Target, a fimbrial biogenesis chaperone from Enterobacteriaceae (possibly a single domain): RPTGLNMTLPEAVEKLHWQCHGNTLRAVNPTPLHISLTQLHINGQNVEADMVNPHGERTFTLSQQKVSHIDFNWVDDYGGTNAVNNVPISCY

Starting antibody Fv: VH: EVQLVQSGAEVKKPGDSLKISCKGSGYTFTDSSIGWVRQKPGKGLEWMGIIVVDLSLTRYSPSSLGQVSISVDKSISTAYLQWSSLKASDTAMYYCARLGDPNTDGTSSIYLEYWGQGTLVTVSS VL: QSVLTQPPSVSAAPGQKVTISCSGSNSNIGRFSVSWYQQLPETAPKLLIYENNKRPSGIPDRFSGSKSGTSATLGITGLQTGDEADYYCGTLEYSLKSTVFGTGTKVTVL

Structure prediction before any mutation:
Amino acid sequence: RPTGLNMTLPEAVEKLHWQCHGNTLRAVNPTPLHISLTQLHINGQNVEADMVNPHGERTFTLSQQKVSHIDFNWVDDYGGTNAVNNVPISCY
Amino acid sequence: EVQLVQSGAEVKKPGDSLKISCKGSGYTFTDSSIGWVRQKPGKGLEWMGIIVVDLSLTRYSPSSLGQVSISVDKSISTAYLQWSSLKASDTAMYYCARLGDPNTDGTSSIYLEYWGQGTLVTVSS
Amino acid sequence: QSVLTQPPSVSAAPGQKVTISCSGSNSNIGRFSVSWYQQLPETAPKLLIYENNKRPSGIPDRFSGSKSGTSATLGITGLQTGDEADYYCGTLEYSLKSTVFGTGTKVTVL
Repeated sequence: RPTGLNMTLPEAVEKLHWQCHGNTLRAVNPTPLHISLTQLHINGQNVEADMVNPHGERTFTLSQQKVSHIDFNWVDDYGGTNAVNNVPISCY
Repeated sequence: EVQLVQSGAEVKKPGDSLKISCKGSGYTFTDSSIGWVRQKPGKGLEWMGIIVVDLSLTRYSPSSLGQVSISVDKSISTAYLQWSSLKASDTAMYYCARLGDPNTDGTSSIYLEYWGQGTLVTVSS
Repeated sequence: QSVLTQPPSVSAAPGQKVTISCSGSNSNIGRFSVSWYQQLPETAPKLLIYENNKRPSGIPDRFSGSKSGTSATLGITGLQTGDEADYYCGTLEYSLKSTVFGTGTKVTVL
């Protein structure tokens, strides 16, 4: 992590935002921290998750276009997992 | 019923390699994490590290980093602890354990809900 | 040092209460929740208490946990001979980015 960074990993996860167009879901990480996602579920269906690099993004291919919400976990510095549920999503 | 079944006891010599296993059943293996705990003869519990199974992502304790390797094979629901060159000081009971549920309040927490039966590793000349 | 310190041993007669302390610091117990484990002779540890004071299914309510400041306490009431075991606290240590366990306490039933 960069020297002088005061952002915590929970704060970075709060800034993670999601864009959806057609059958493509994009997680956008505007922060200088790595965010490791696991247990990503889109309308309850499991989707392979991965790390979102600092100032980067990760895309996921959807099997359905009427997505209303997602659930995911993120991995903390201790190797524990933290759940984020019912994140609303609108696809265009 | 969640079960973690570990491989059998090992008797080894210094310098030998070793890979011990921990097979999970009764739950979706990729939904949780597996931790490893060492207990040297007559001593207490010592945390070694953890693997987030879904991501194959490891975190090691300072004492275990560079000393041992943690891995998984998701296709057979099995976690591994591996040494490239054993030392006599590696003589211990080794436990695998499955972590409890993810936190929902944003605070970090780890607790070990289900434990394997242990694998005794004896390293002697 | 960020070691969680426990008394080496405690003892009491059957039916009595024992308490086991786990002394830490702001970088561990003061920041993170505490779990407790029971290790019966020649067996694997078993979770007794998680999230400071919660009991998993199957753990009787005579086992209790609490946390105040940088210390945690396990209480065992109605002590039985089957409670003779080693008991460990566990939590996270901020400076190590790791789980740590307490030094362990042997409970003896007199």

The site comprises target T38 and Q39 and the stretch from N73 to A83, where two strands flank a loop bearing D77 and Y78. Antibody residues are marked HC (heavy chain) or LC (light chain) and numbered sequentially along each chain; unmarked residues are the target's. None of these antibodies has been made or assayed, and all structures and binding effects are computed.

## Mutant 1: HC V52G + LC Y94F

This pair is predicted to diminish binding sharply relative to the starting design. HC V52 in CDR-H2 rests against V75, a hydrophobic contact that glycine cannot supply, while LC Y94 only grazes Y78. The mutant has no reliable pose, so its contacts are unknown.

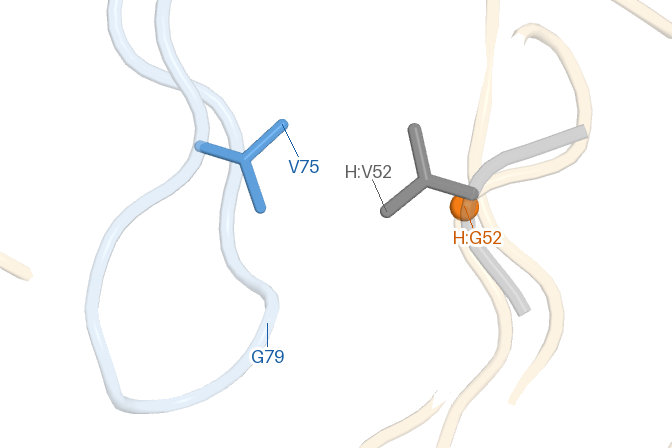
HC V52G near target V75 and G79, with the old side chain gray, the new one orange and target residues blue. In every panel, a dashed line is a polar contact in that particular model; the text follows the consensus of the predictions, so the two can differ.

## Mutant 2: HC G106P + LC F32I

Predicted binding again falls steeply, and no dependable pose emerges. Proline restricts CDR-H3 where glycine brushed P10 and N82, and isoleucine removes the CDR-L1 ring that lay against Y78. Either could be responsible.

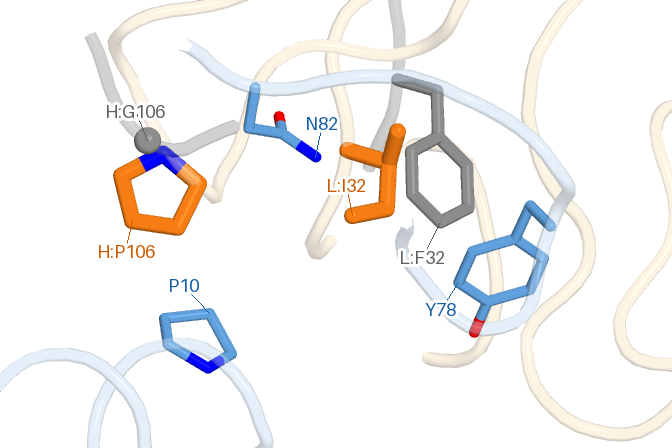
HC G106P + LC F32I with target P10, Y78 and N82.

## Mutant 3: HC R59Y + HC L99R

These substitutions are predicted to diminish binding. In CDR-H2, tyrosine lies against V75 and D77 through G79 but loses arginine's hydrogen bonds to the D76 and D77 backbone. HC R99 in CDR-H3 gains hydrogen bonding to T81, apparently too little to compensate.

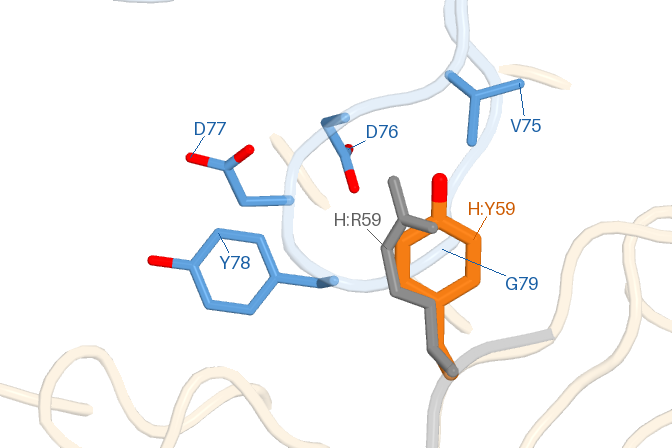
HC R59Y with target V75 through G79.

## Mutant 4: HC L55M + LC Y94F

Predicted binding is essentially unchanged. Methionine in CDR-H2 adds S36 to leucine's contact with T38, while HC D54 loses its hydrogen bond to T38. LC F94 still only skims Y78, and its tolerance here suggests that HC V52G caused the loss in mutant 1.

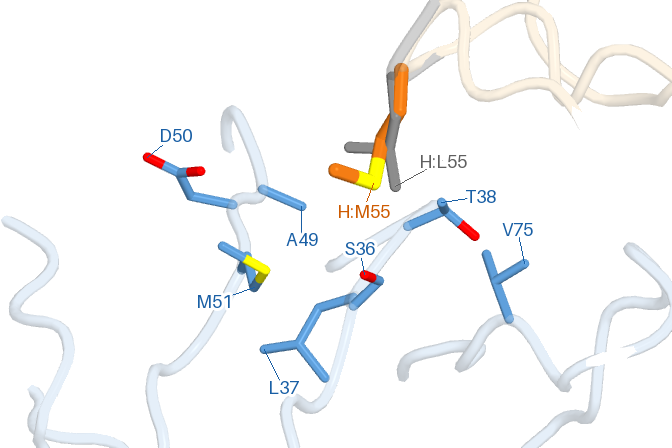
HC L55M with target S36, T38 and neighboring residues.

## Mutant 5: HC N103H + LC L92M

The modelled effect is to diminish binding. HC N103 in CDR-H3 pairs backbone to backbone with T81 and A83, whereas histidine retains only the A83 link. Methionine preserves the CDR-L3 contact with Y78, but HC S108 loses its own. Frayed backbone pairing may contribute.

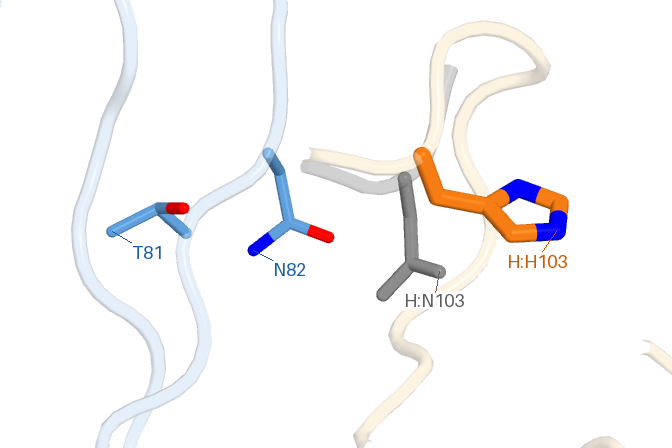
HC N103H with target T81 and N82.

## Mutant 6: HC P102F + LC S98Y

A large drop in binding is predicted, with no trustworthy pose. HC P102 in CDR-H3 nestles against N73, T81 and N82, and LC S98 lies at the fringe of Y78. Aromatic rings may be too bulky in either place.

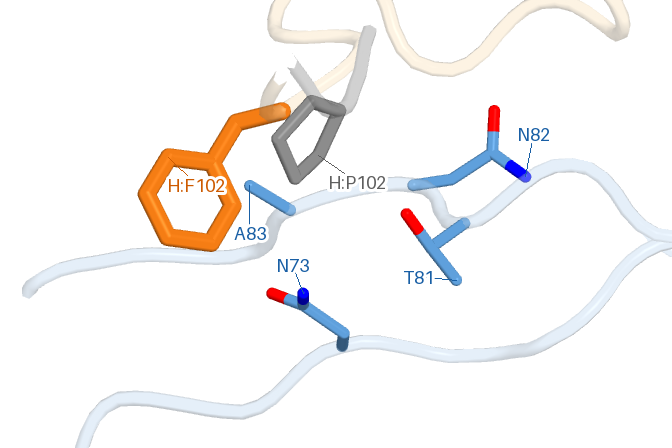
HC P102F with target N73 and T81 through A83.

## Mutant 7: HC I50V + HC L55A

Together these are predicted to boost binding, and both are carried forward in the best design so far. Valine keeps the contact with G79, alanine largely withdraws from T38, and HC V52 now reaches T81. Smaller side chains may let CDR-H2 settle more favorably, although hydrogen bonds from HC D54 to T38 and from HC R59 to D77 are lost.

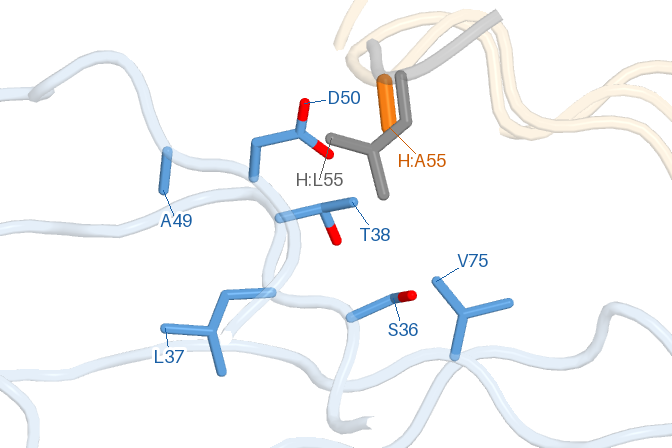
HC L55A with target S36 through T38 and neighboring residues.

## Mutant 8: HC P102D + HC S108N

Against the new best design, this mutant is predicted to diminish binding greatly. Aspartate hydrogen-bonds to N73 and T81 but gives up proline's packing against N82. Asparagine in CDR-H3 keeps serine's hydrogen bond to D76 yet leaves Y78. Polar contacts seem a poor exchange for close packing here.

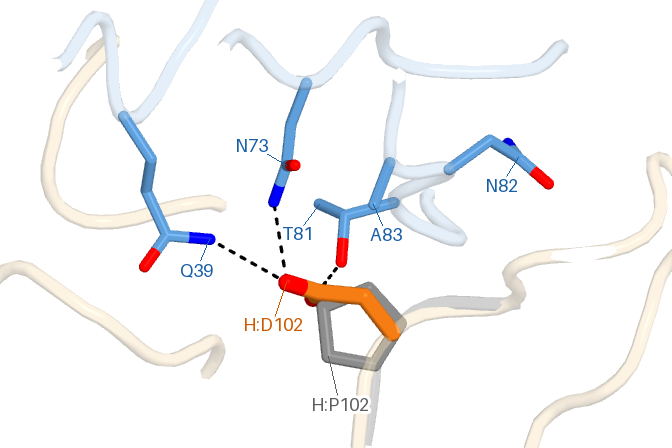
HC P102D with target N73, T81, N82 and neighboring residues.

## Mutant 9: HC I110V + LC F32H

Binding is predicted to diminish. Valine, one carbon shorter, scarcely reaches Y78 and G80, which isoleucine covered from CDR-H3. Histidine stays against Y78 and adds a hydrogen bond, but LC K97 loses contact with that residue. Looser packing around the tyrosine is a plausible cause.

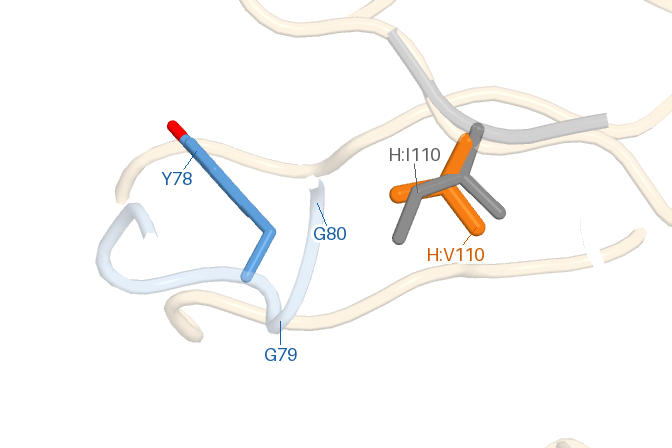
HC I110V with target Y78, G79 and G80.

## Mutant 10: HC P102A + LC L92E

Here the predicted loss of binding is large. Alanine retains the N82 contact but not those with N73 and T81. Glutamate still touches Y78, though it brings a negative charge to a loop flanked by D76 and D77, which may also be costly.

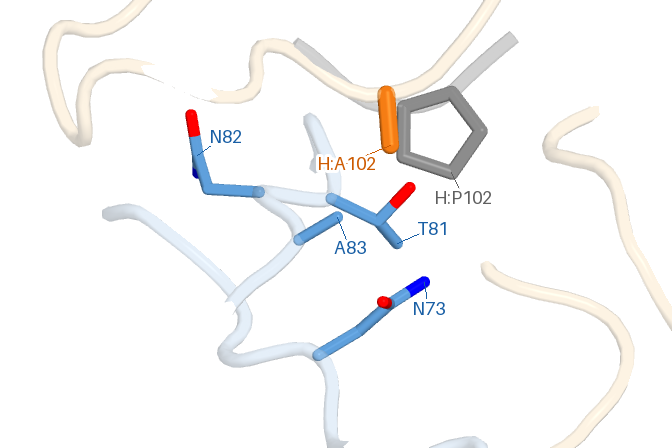
HC P102A with target N73 and T81 through A83.

## Mutant 11: HC A55K + HC G106P

The combination is expected to diminish binding. Lysine reaches beyond alanine's faint T38 contact to form a salt bridge with E48 and a hydrogen bond to the A49 backbone. However, HC P106 makes no lasting contact, and HC S108 lets go of D76 and Y78, suggesting that proline distorts CDR-H3.

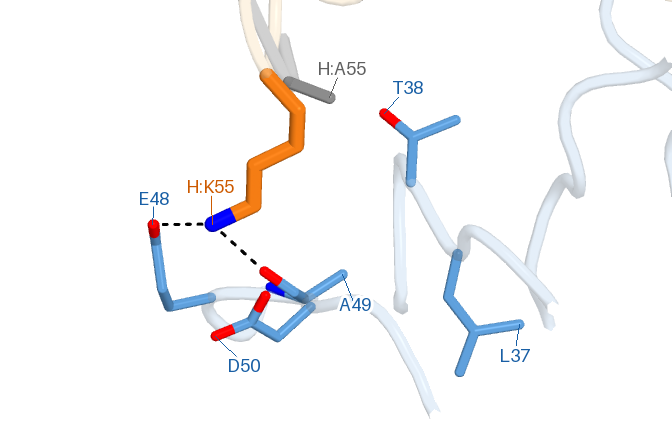
HC A55K with target T38, E48, A49 and neighboring residues.

## Mutant 12: HC V50A + HC P102D

Modelled binding diminishes drastically. Alanine hardly reaches G79, although HC S33 and HC V52 gain contacts there. This time aspartate keeps no steady hold on the target, forfeiting all of proline's packing, and HC D54 loses its hydrogen bond to Q39.

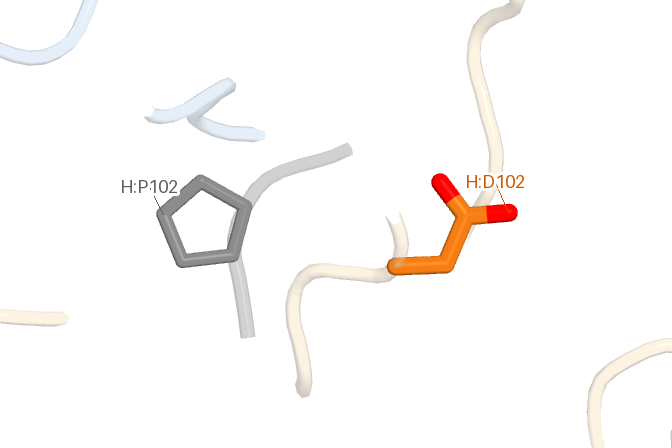
HC P102D with the old binder laid onto the new pose, where no target residue is close enough to be drawn.

## Mutant 13: HC N103Q + HC T107S

This pair is predicted to boost binding and joins HC I50V + HC L55A in the best design so far. Glutamine preserves the backbone pairing with T81 and A83. HC S107 now hydrogen-bonds through its backbone to N82, which threonine only brushed, and HC D105 does likewise. The hydrogen bonds lost in mutant 7 return, though HC P102 leaves N73. A better-seated CDR-H3 may explain the gain, but neither substitution can be credited alone.

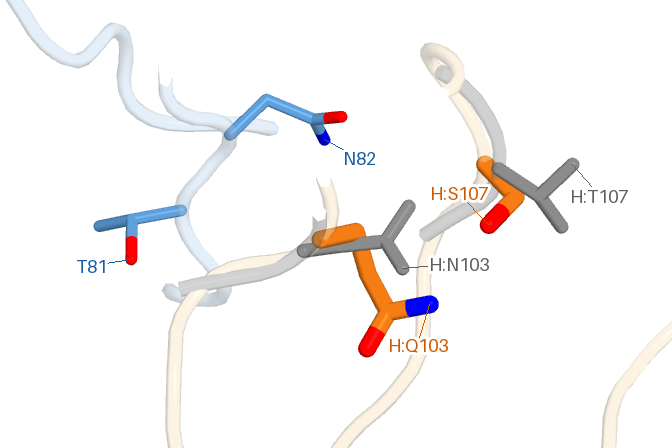
HC N103Q + HC T107S with target T81 and N82.

## Mutant 14: HC D54L + HC R59N

Relative to mutant 13, these changes are predicted to diminish binding. Leucine in CDR-H2 touches Q39 and E48 but cannot reproduce aspartate's hydrogen bonds to T38 and Q39. The shorter asparagine still bonds to the D77 backbone but not to that of D76. Both thin the polar network.

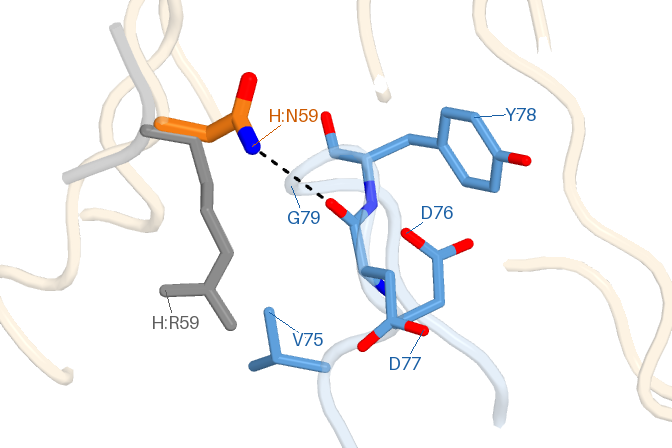
HC R59N with target V75 through G79.

## Mutant 15: HC S107M + HC S108R

A severe loss of binding is predicted. HC M107 drops its backbone hydrogen bond to N82, as do HC D105 and HC G106. Despite its complementary charge, arginine merely leans on D76, losing serine's hydrogen bond and its Y78 contact. The larger side chains probably unseat the loop.

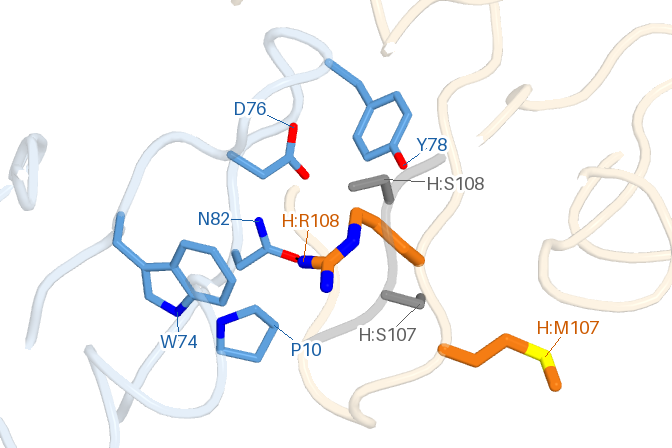
HC S107M + HC S108R with target D76, Y78, N82 and neighboring residues.

## Mutant 16: HC G106Q + HC I110V

The substitutions are predicted to diminish binding greatly. Glutamine keeps the backbone hydrogen bond to N82, but HC D105 loses its own, and valine again falls short of Y78 and G80. These modest changes do not fully explain so large a drop.

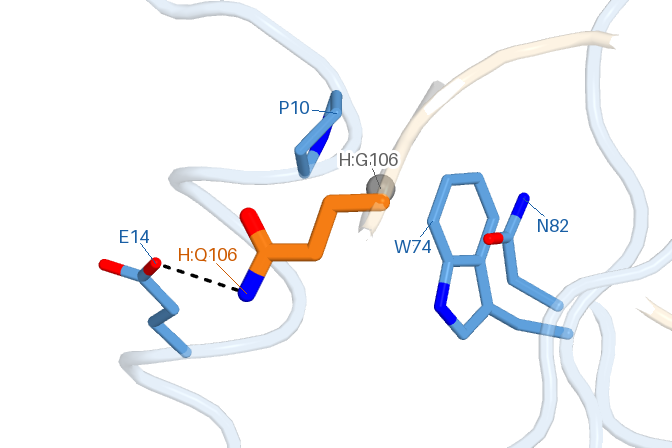
HC G106Q with target P10, E14, W74 and N82.

## The resulting design

The best design overall is mutant 13, carrying HC I50V + HC L55A + HC N103Q + HC T107S. It has a confidently modelled interface and is predicted to bind far better than the starting design.

Final sequence: VH: EVQLVQSGAEVKKPGDSLKISCKGSGYTFTDSSIGWVRQKPGKGLEWMGVIVVDASLTRYSPSSLGQVSISVDKSISTAYLQWSSLKASDTAMYYCARLGDPQTDGSSSIYLEYWGQGTLVTVSS VL: QSVLTQPPSVSAAPGQKVTISCSGSNSNIGRFSVSWYQQLPETAPKLLIYENNKRPSGIPDRFSGSKSGTSATLGITGLQTGDEADYYCGTLEYSLKSTVFGTGTKVTVL

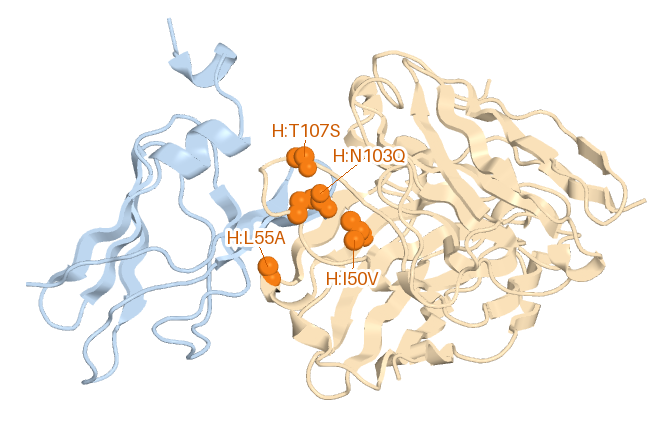
The final complex, with the target pale blue, the antibody pale orange and side chains that differ from the start as orange spheres.

Because substitutions came in pairs, preferences at single positions are inferences. The predictions favor enclosing Y78 with HC I110, LC F32, LC L92 and LC K97, and placing medium-sized hydrophobic side chains against G79 (HC V50) and V75 (HC V52, HC L57). The polar anchors are HC D54 for T38 and Q39, the long donor HC R59 for the D76 and D77 backbone, and the small hydroxyl of HC S108 for D76. Alanine suffices at HC 55.

Along T81 to A83, the predictions favor a CDR-H3 that engages largely through its backbone, with proline at HC 102, glutamine at HC 103, glycine at HC 106 and serine at HC 107. They argue against replacing that proline or glycine, adding bulk at HC 107 and HC 108, shortening HC V52 or HC I110, and gaining new polar contacts at the expense of existing packing or backbone hydrogen bonds.